# Design review of a minibinder against a DUF2384 protein

The target was a DUF2384 domain-containing protein from a Gammaproteobacteria bacterium.

Target sequence: MNNVATKMFFRLAEEWGLNRNQQITLLGAPSERTFYRWRSGHIAHLPHDTLERISVLSGIRDATHVLLPIPERANAWVKRPNETFGGRSALDVMLLGRVEHLYQVRRLLESWIA

Starting binder: SRRLIRRQRRHIRRLIRRLNRLIELLEEGGDGDATDRARRALADIRDSDDPDDAKIRRLLDLQEEVVEELNKVRPAQ

Modelled complex:
């Protein structure tokens, strides 16, 4: 269970081209030591907040691929500046650091899919 | 096969429903020209004699175009 969640996150991080600090922010700001333990697969327990964040991020990733069937375009969407976020990218909004910012992006995409 | 045809037609119906919603969002965003173009393109695909797989490809292409246009409009206040 925990290995599946972190595996999904690190695959997503690679697809989106996230640097280390961006990954740490999206996971709920674990310490660097904890982050590298998760990256290496030494996972005894993930906090509920981190599991929730990964679930929301996975939903965002899946929604982009529904809307933009060309994978390169889907993976690039989160970094594109757009007027939907006042000229910021969806990734810029998600990097504000709270889980509510992840939900903000997911709710927008859900409104486009539904 | 009959099963494939039913799946493709369900997919077409779903894509048309989604495109109508996305086009409504374009209209709410105030881009009347993009809205009109997208509506005409949707109608052209819907009314065409294309095989179902070709309709799906055209609908997906249109969906990408509309999503790109949505990136350019500010949400309604």
């Amino acid at each position: 269970m925990n290995n599946v969640a972190t595996k999904m996150f690190f695959r997503l991080a690679e697809e989106w081209g996230l640097n280390r600090n961006q990954q740490i922010t999206l996971l709920g700001a674990p310490s660097e030591r904890t982050f590298y333990r998760w990256r290496s697969g030494h996972i005894a327990h993930l906090p509920h907040d981190t599991l929730e964040r990964i679930s929301v991020l996975s939903g965002i990733r899946d929604a982009t691929h529904v809307l933009l069937p060309i994978p390169e375009r889907a993976n690039a969407w989160v970094k594109r500046p757009n007027e939907t976020f006042g000229g910021r990218s969806a990734l810029d909004v998600m990097l504000l650091g709270r889980v509510e910012h992840l939900y903000q992006v997911r709710r927008l995409l859900e409104s486009w899919i539904a | 096969s009959r099963r494939l045809i039913r799946r493709q037609r369900r997919h077409i119906r779903r894509l048309i429903r989604r495109l109508n919603r996305l086009i409504e969002l374009l209209e709410e965003g105030g881009d009347g020209d993009a809205t009109d173009r997208a509506r005409r393109a949707l109608a052209d695909i819907r009314d065409s004699d294309d095989p179902d797989d070709a309709k799906i490809r055209r609908l997906l292409d249109l969906q990408e175009e509309v999503v790109e246009e949505l990136n350019k409009v500010r949400p309604a206040q």

All structures and binding outcomes described here were predicted by computation rather than measured.

## R18T, R21A, L22V and N71L

This mutant combined four swaps. On the binder's helix 1, R18 lay against target I113 and hydrogen-bonded to its backbone, R21 touched target A114, and L22 touched target W112. On helix 3, N71 hydrogen-bonded to target W77, rested against target N82 and shared a backbone hydrogen bond with target E83.

With these swaps, the binder was predicted to hold the target far more loosely, and the starting design remained the parent. No reliable bound arrangement emerged, so the loss could not be traced to any one swap.

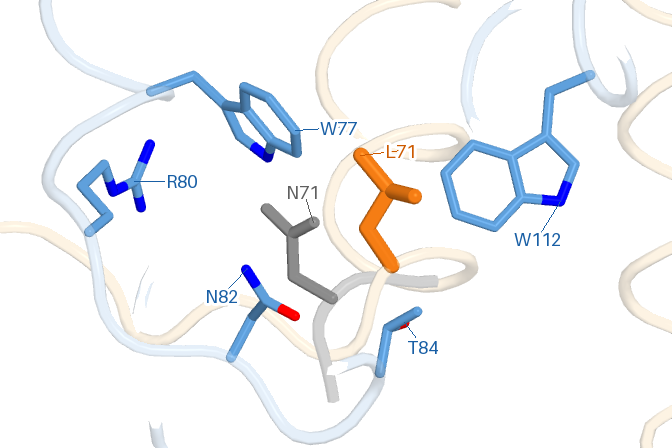
The N71L swap, with the old side chain in gray, the new one in orange, and target W77, R80, N82, T84 and W112 in blue. The close-ups each come from a single predicted structure, whose polar contacts are dashed; only those that persist from model to model count as bonds in the text.

## N71F

Binder N71, the hydrogen-bond partner of target W77, became phenylalanine. What N71F did to predicted binding was weaken it, and the swap was dropped.

The ring contacted target W77, N82 and W112, and the backbone bond to target E83 survived. However, the hydrogen bond to W77 was gone, and binder Q63 lost its packing against target L67. The rigid ring may have nudged helix 3 out of its seat.

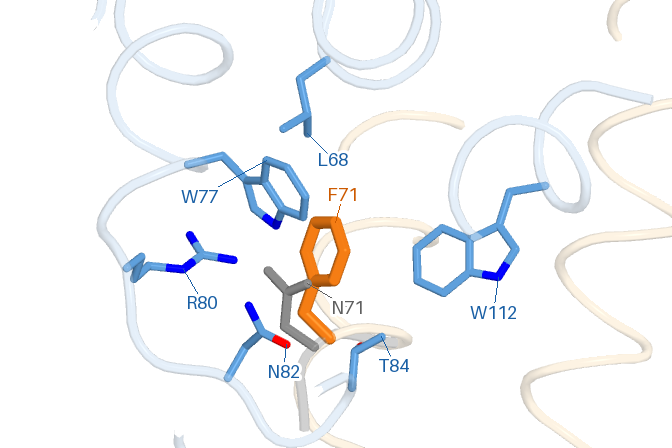
N71F among target L68, W77, R80, N82, T84 and W112.

## L60V

Binder L60, on helix 3, leaned against target P69 and was shortened to valine. Weaker binding was computed for L60V, so leucine stayed.

Valine still reached P69, so the contacts alone did not explain the loss. Its shorter reach or lower preference for helices may have contributed.

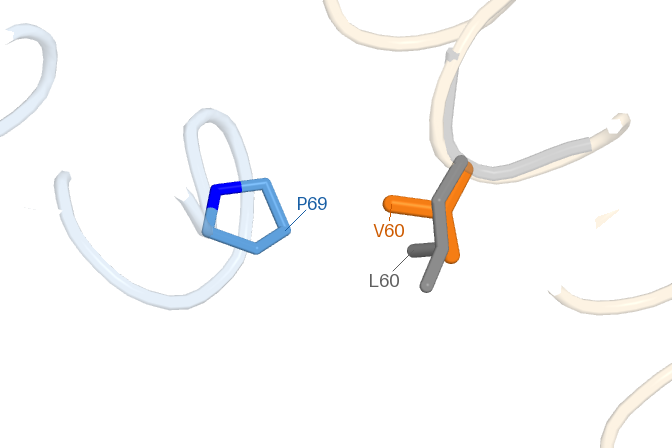
L60V beside target P69.

## R74Y

Binder R74, in the loop after helix 3, only grazed target E83 and was replaced by tyrosine. Owing to R74Y, the modelled complex weakened, and the parent was retained.

Tyrosine settled against E83, but binder R18 lost both its hydrogen bond and its packing with target I113. The local gain seemingly came at the cost of a more useful contact on helix 1.

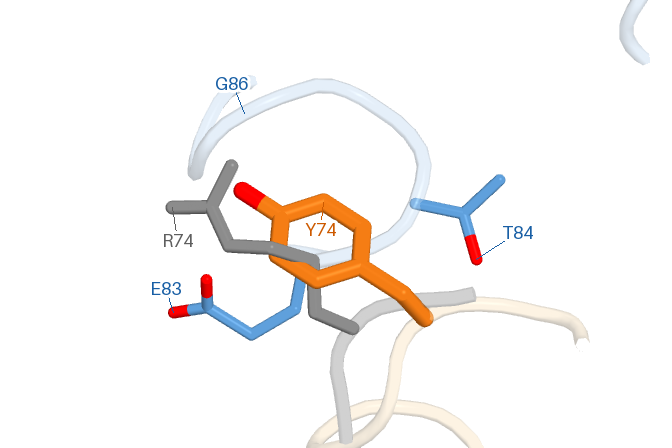
R74Y near target E83, T84 and G86.

## L22I

Binder L22, which met target W112 from helix 1, became isoleucine. L22I was flagged as probably indistinguishable from the parent in predicted binding and was not adopted.

Isoleucine also met W112, suggesting that the tryptophan's broad face accepted either branching pattern.

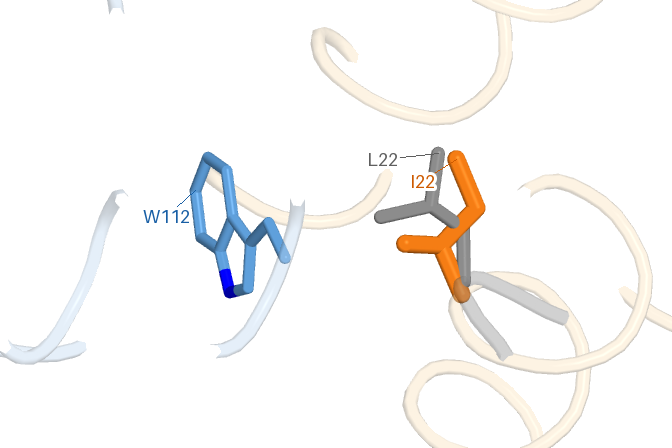
L22I against target W112.

## V73Y

Tyrosine replaced binder V73, a loop residue in light contact with target E83 and T84. If V73Y were made, binding would be expected to suffer, so valine was kept.

The tyrosine merely brushed target P81 and E83. Binder R74 gained contact with E83, while binder P75 came away from target T84. The bulky ring probably rearranged the loop without finding a useful surface of its own.

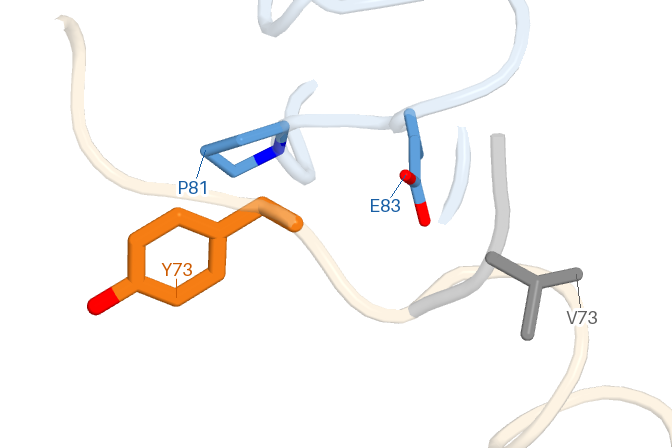
V73Y near target P81 and E83, with the old binder superimposed on the new pose.

## K72E

Binder K72, at the end of helix 3, skimmed target E83, and this swap reversed its charge. As for K72E, the mutant was predicted to bind much like the parent, which stayed in place.

Glutamate made only glancing contact with target R80 and E83. The position was probably too peripheral for its charge to matter.

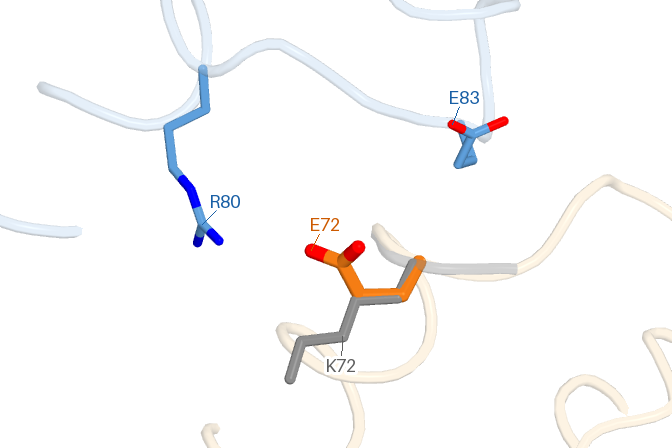
K72E near target R80 and E83.

## R21S

Binder R21, on helix 1, rested against target A114 and was cut back to serine. What R21S did to computed binding was leave it about as it was, and the swap was set aside.

Serine hardly reached A114, and binder E64 lost contact with target P69. The arginine had apparently contributed little.

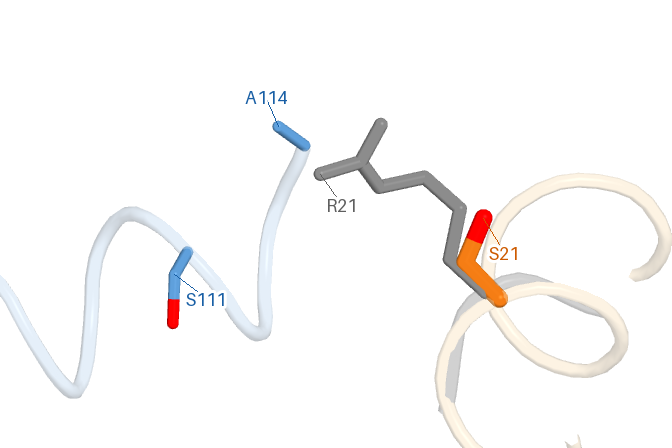
R21S beside target S111 and A114.

## L22V, V67I, E68W and P75K

In the parent, L22 touched target W112, and V67 on helix 3 nestled among target L67, L68 and W112. Binder E68 formed a salt bridge with target R80, and the binder's loop residue P75 touched target T84. Computed for the four swaps together was weaker binding, and none was carried forward.

Binder V22, I67 and K75 kept their predecessors' partners. Binder W68 lay against target L68, R73 and R80 and made a backbone hydrogen bond with R80. Losing the salt bridge was a plausible cause, but no swap was tested separately.

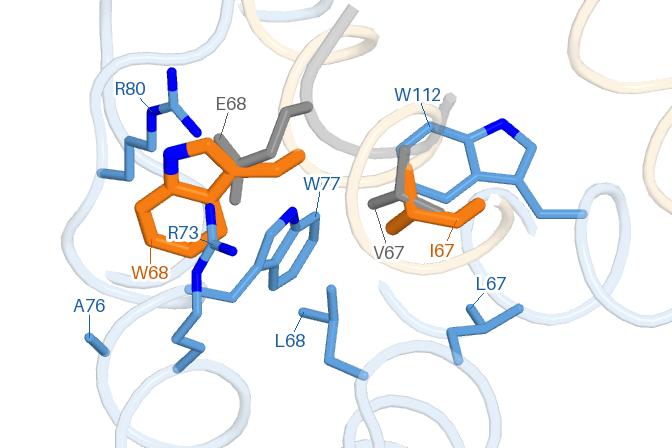
V67I and E68W among target L67, L68, R73, W77, R80 and W112.

## R21H

Binder R21, whose partner was target A114, became histidine. Owing to R21H, the predicted complex strengthened, and this mutant became the parent.

Histidine kept A114, added contact with target W112 and hydrogen-bonded to the backbone of target S111. Its compact ring offers both a flat surface and polar nitrogens, which likely suited the target's C-terminal end. Neither arginine nor serine had made those additional contacts.

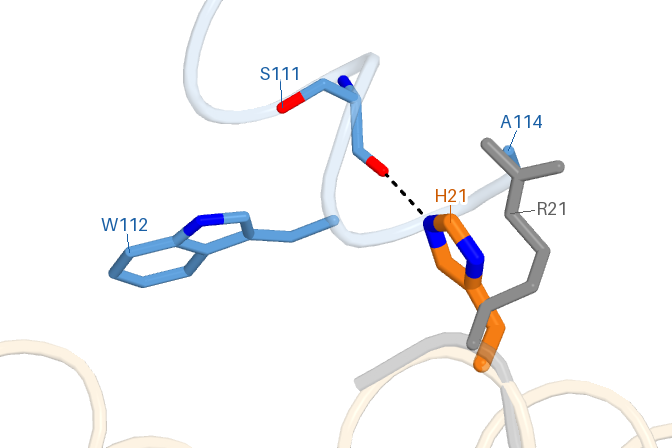
R21H with target S111, W112 and A114.

## E28A

Binder E28, on helix 1, had no lasting contact with the target and became alanine. E28A was flagged as probably level with the new parent in modelled binding and was not kept.

Alanine did not engage the target either, consistent with a position outside the interface.

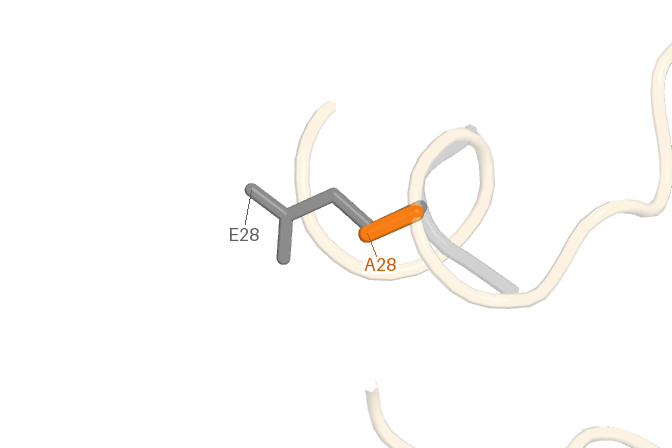
E28A, with no target residue close enough to be drawn.

## L25S, L60Y, L70E and N71D

Binder L25, on helix 1, and L70, on helix 3, both touched target W112, while binder L60 touched target P69. Binder N71 hydrogen-bonded to target W77 and, through its backbone, to target E83. If these swaps were made, binding would be expected to be severely compromised, so the parent stood.

The mutant could not be placed on the target with confidence. Putting polar or charged groups beside the target's tryptophans may have spoiled a hydrophobic patch, though the individual effects, including that of L60Y, remained unknown.

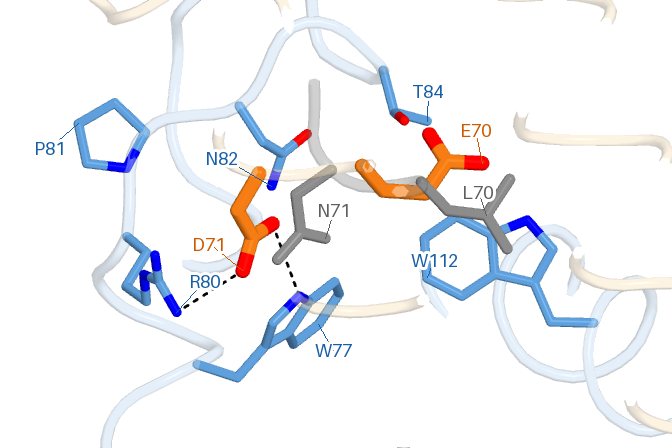
N71D and L70E near target W77, R80, N82 and W112.

## N71M

Binder N71, still hydrogen-bonded to target W77 and E83, became methionine. With N71M, the binder was predicted to grip the target more tightly, and the swap joined R21H in the parent.

Methionine lay along target W77, R80 and N82 and preserved the backbone bond to E83, although binder E64 lost some packing with target R73. The hydrogen bond to W77 thus appeared dispensable. A flexible, unbranched side chain probably fitted where phenylalanine had been too bulky. Leucine and aspartate had appeared only alongside other swaps and could not be judged individually.

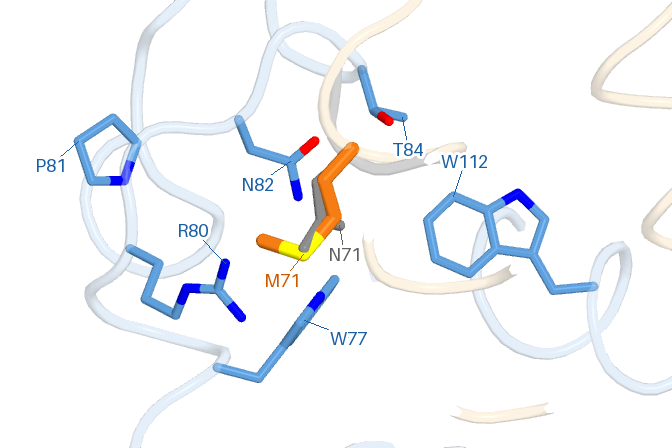
N71M among target W77, R80, P81, N82, T84 and W112.

## I56V

Binder I56, on helix 3, made no persistent target contact and was trimmed to valine. What I56V did to predicted binding was leave it essentially unchanged, so isoleucine remained.

Valine likewise stayed clear of the target. Binder E64 regained its packing with target R73, to no evident benefit.

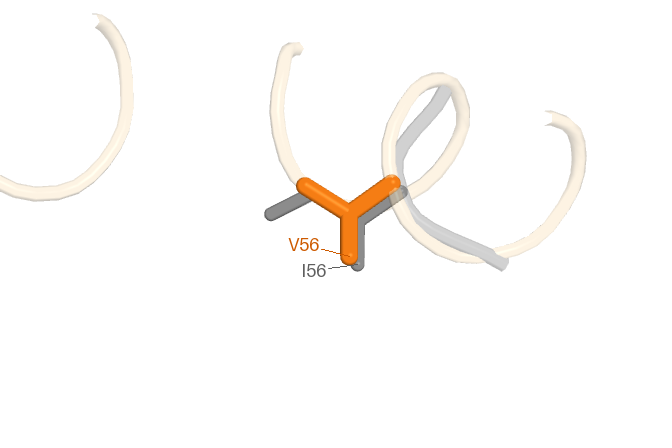
I56V, with no target residue near enough to show.

## E64L

Binder E64, on helix 3, lay against target L68 and I70 and formed a salt bridge with target R73. Roughly unaltered binding was computed for E64L, and the parent was retained.

Leucine contacted target L68, P69, I70 and R73, while binder E68 picked up a salt bridge to R73. That replacement and the nonpolar contact may have offset the lost charge.

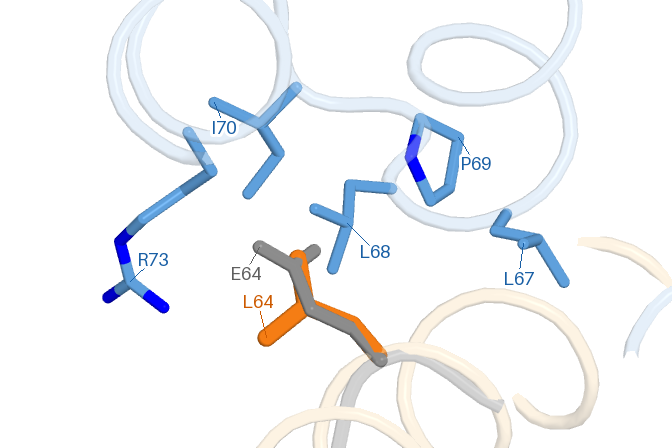
E64L beside target L67, L68, P69, I70 and R73.

## R14I, D47G, D61A and E64A

Binder R14, D47 and D61, on helices 1, 2 and 3 respectively, had no stable target partners. Binder E64 touched target L68 and I70 and paired with target R73. Owing to these four swaps, the modelled complex strengthened, and all were carried forward.

Binder I14, G47 and A61 remained out of steady contact, and A64 only brushed target L67, L68 and R73, so the new side chains' contacts did not explain the gain. The alanines may have stabilized helix 3 or eased crowding among its negative charges, but no single swap could be credited.

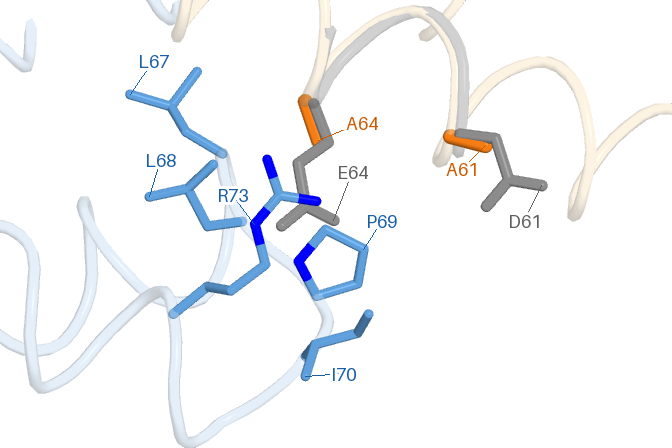
E64A and D61A near target L67, L68, P69, I70 and R73.

## The combined design: R14I, R21H, D47G, D61A, E64A and N71M

The best design overall carried these six swaps. It was predicted to bind far better than the starting binder, with a confidently modelled interface.

Final binder: SRRLIRRQRRHIRILIRRLNHLIELLEEGGDGDATDRARRALADIRGSDDPDDAKIRRLLALQAEVVEELMKVRPAQ

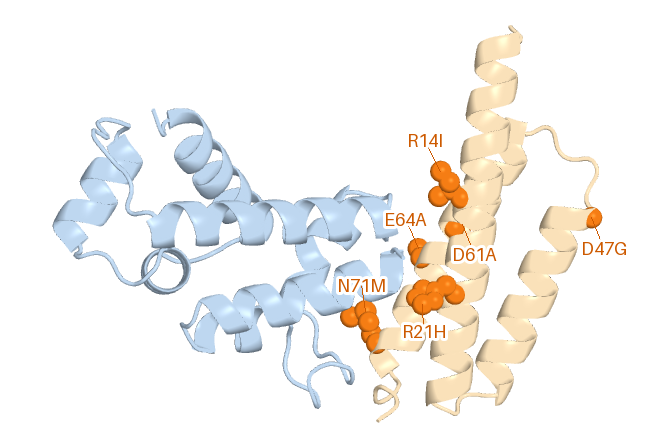
The whole final complex, with the target in pale blue, the binder in pale orange and the side chains that differ from the start as orange spheres.

## What the predictions favored

The predictions favored a nonpolar patch around target W112, supplied by binder L22, V67 and L70, with V67 also reaching target L67 and L68. Isoleucine served about as well at binder position 22, whereas position 60 preferred leucine to valine against target P69. The clearest individual gains came from histidine at binder position 21, which combined ring packing with a hydrogen bond to the target backbone, and flexible methionine at position 71, beside target W77, R80 and N82.

Polar contacts framed that patch. Binder R18 bonded to the backbone of target I113, binder Q63 to the backbone of target V66 and L67, and binder E68 paired with target R73 and R80, while binder P75 rested on target T84. None of these binder residues was swapped alone, so their importance was inferred. Binder position 64 did not appear to need an acid.

The predictions disfavored phenylalanine at binder position 71 and tyrosine at 73 or 74, each of which cost a contact elsewhere. The largest predicted losses came from mutants that changed several interface residues on helices 1 and 3 at once, including those facing target W112.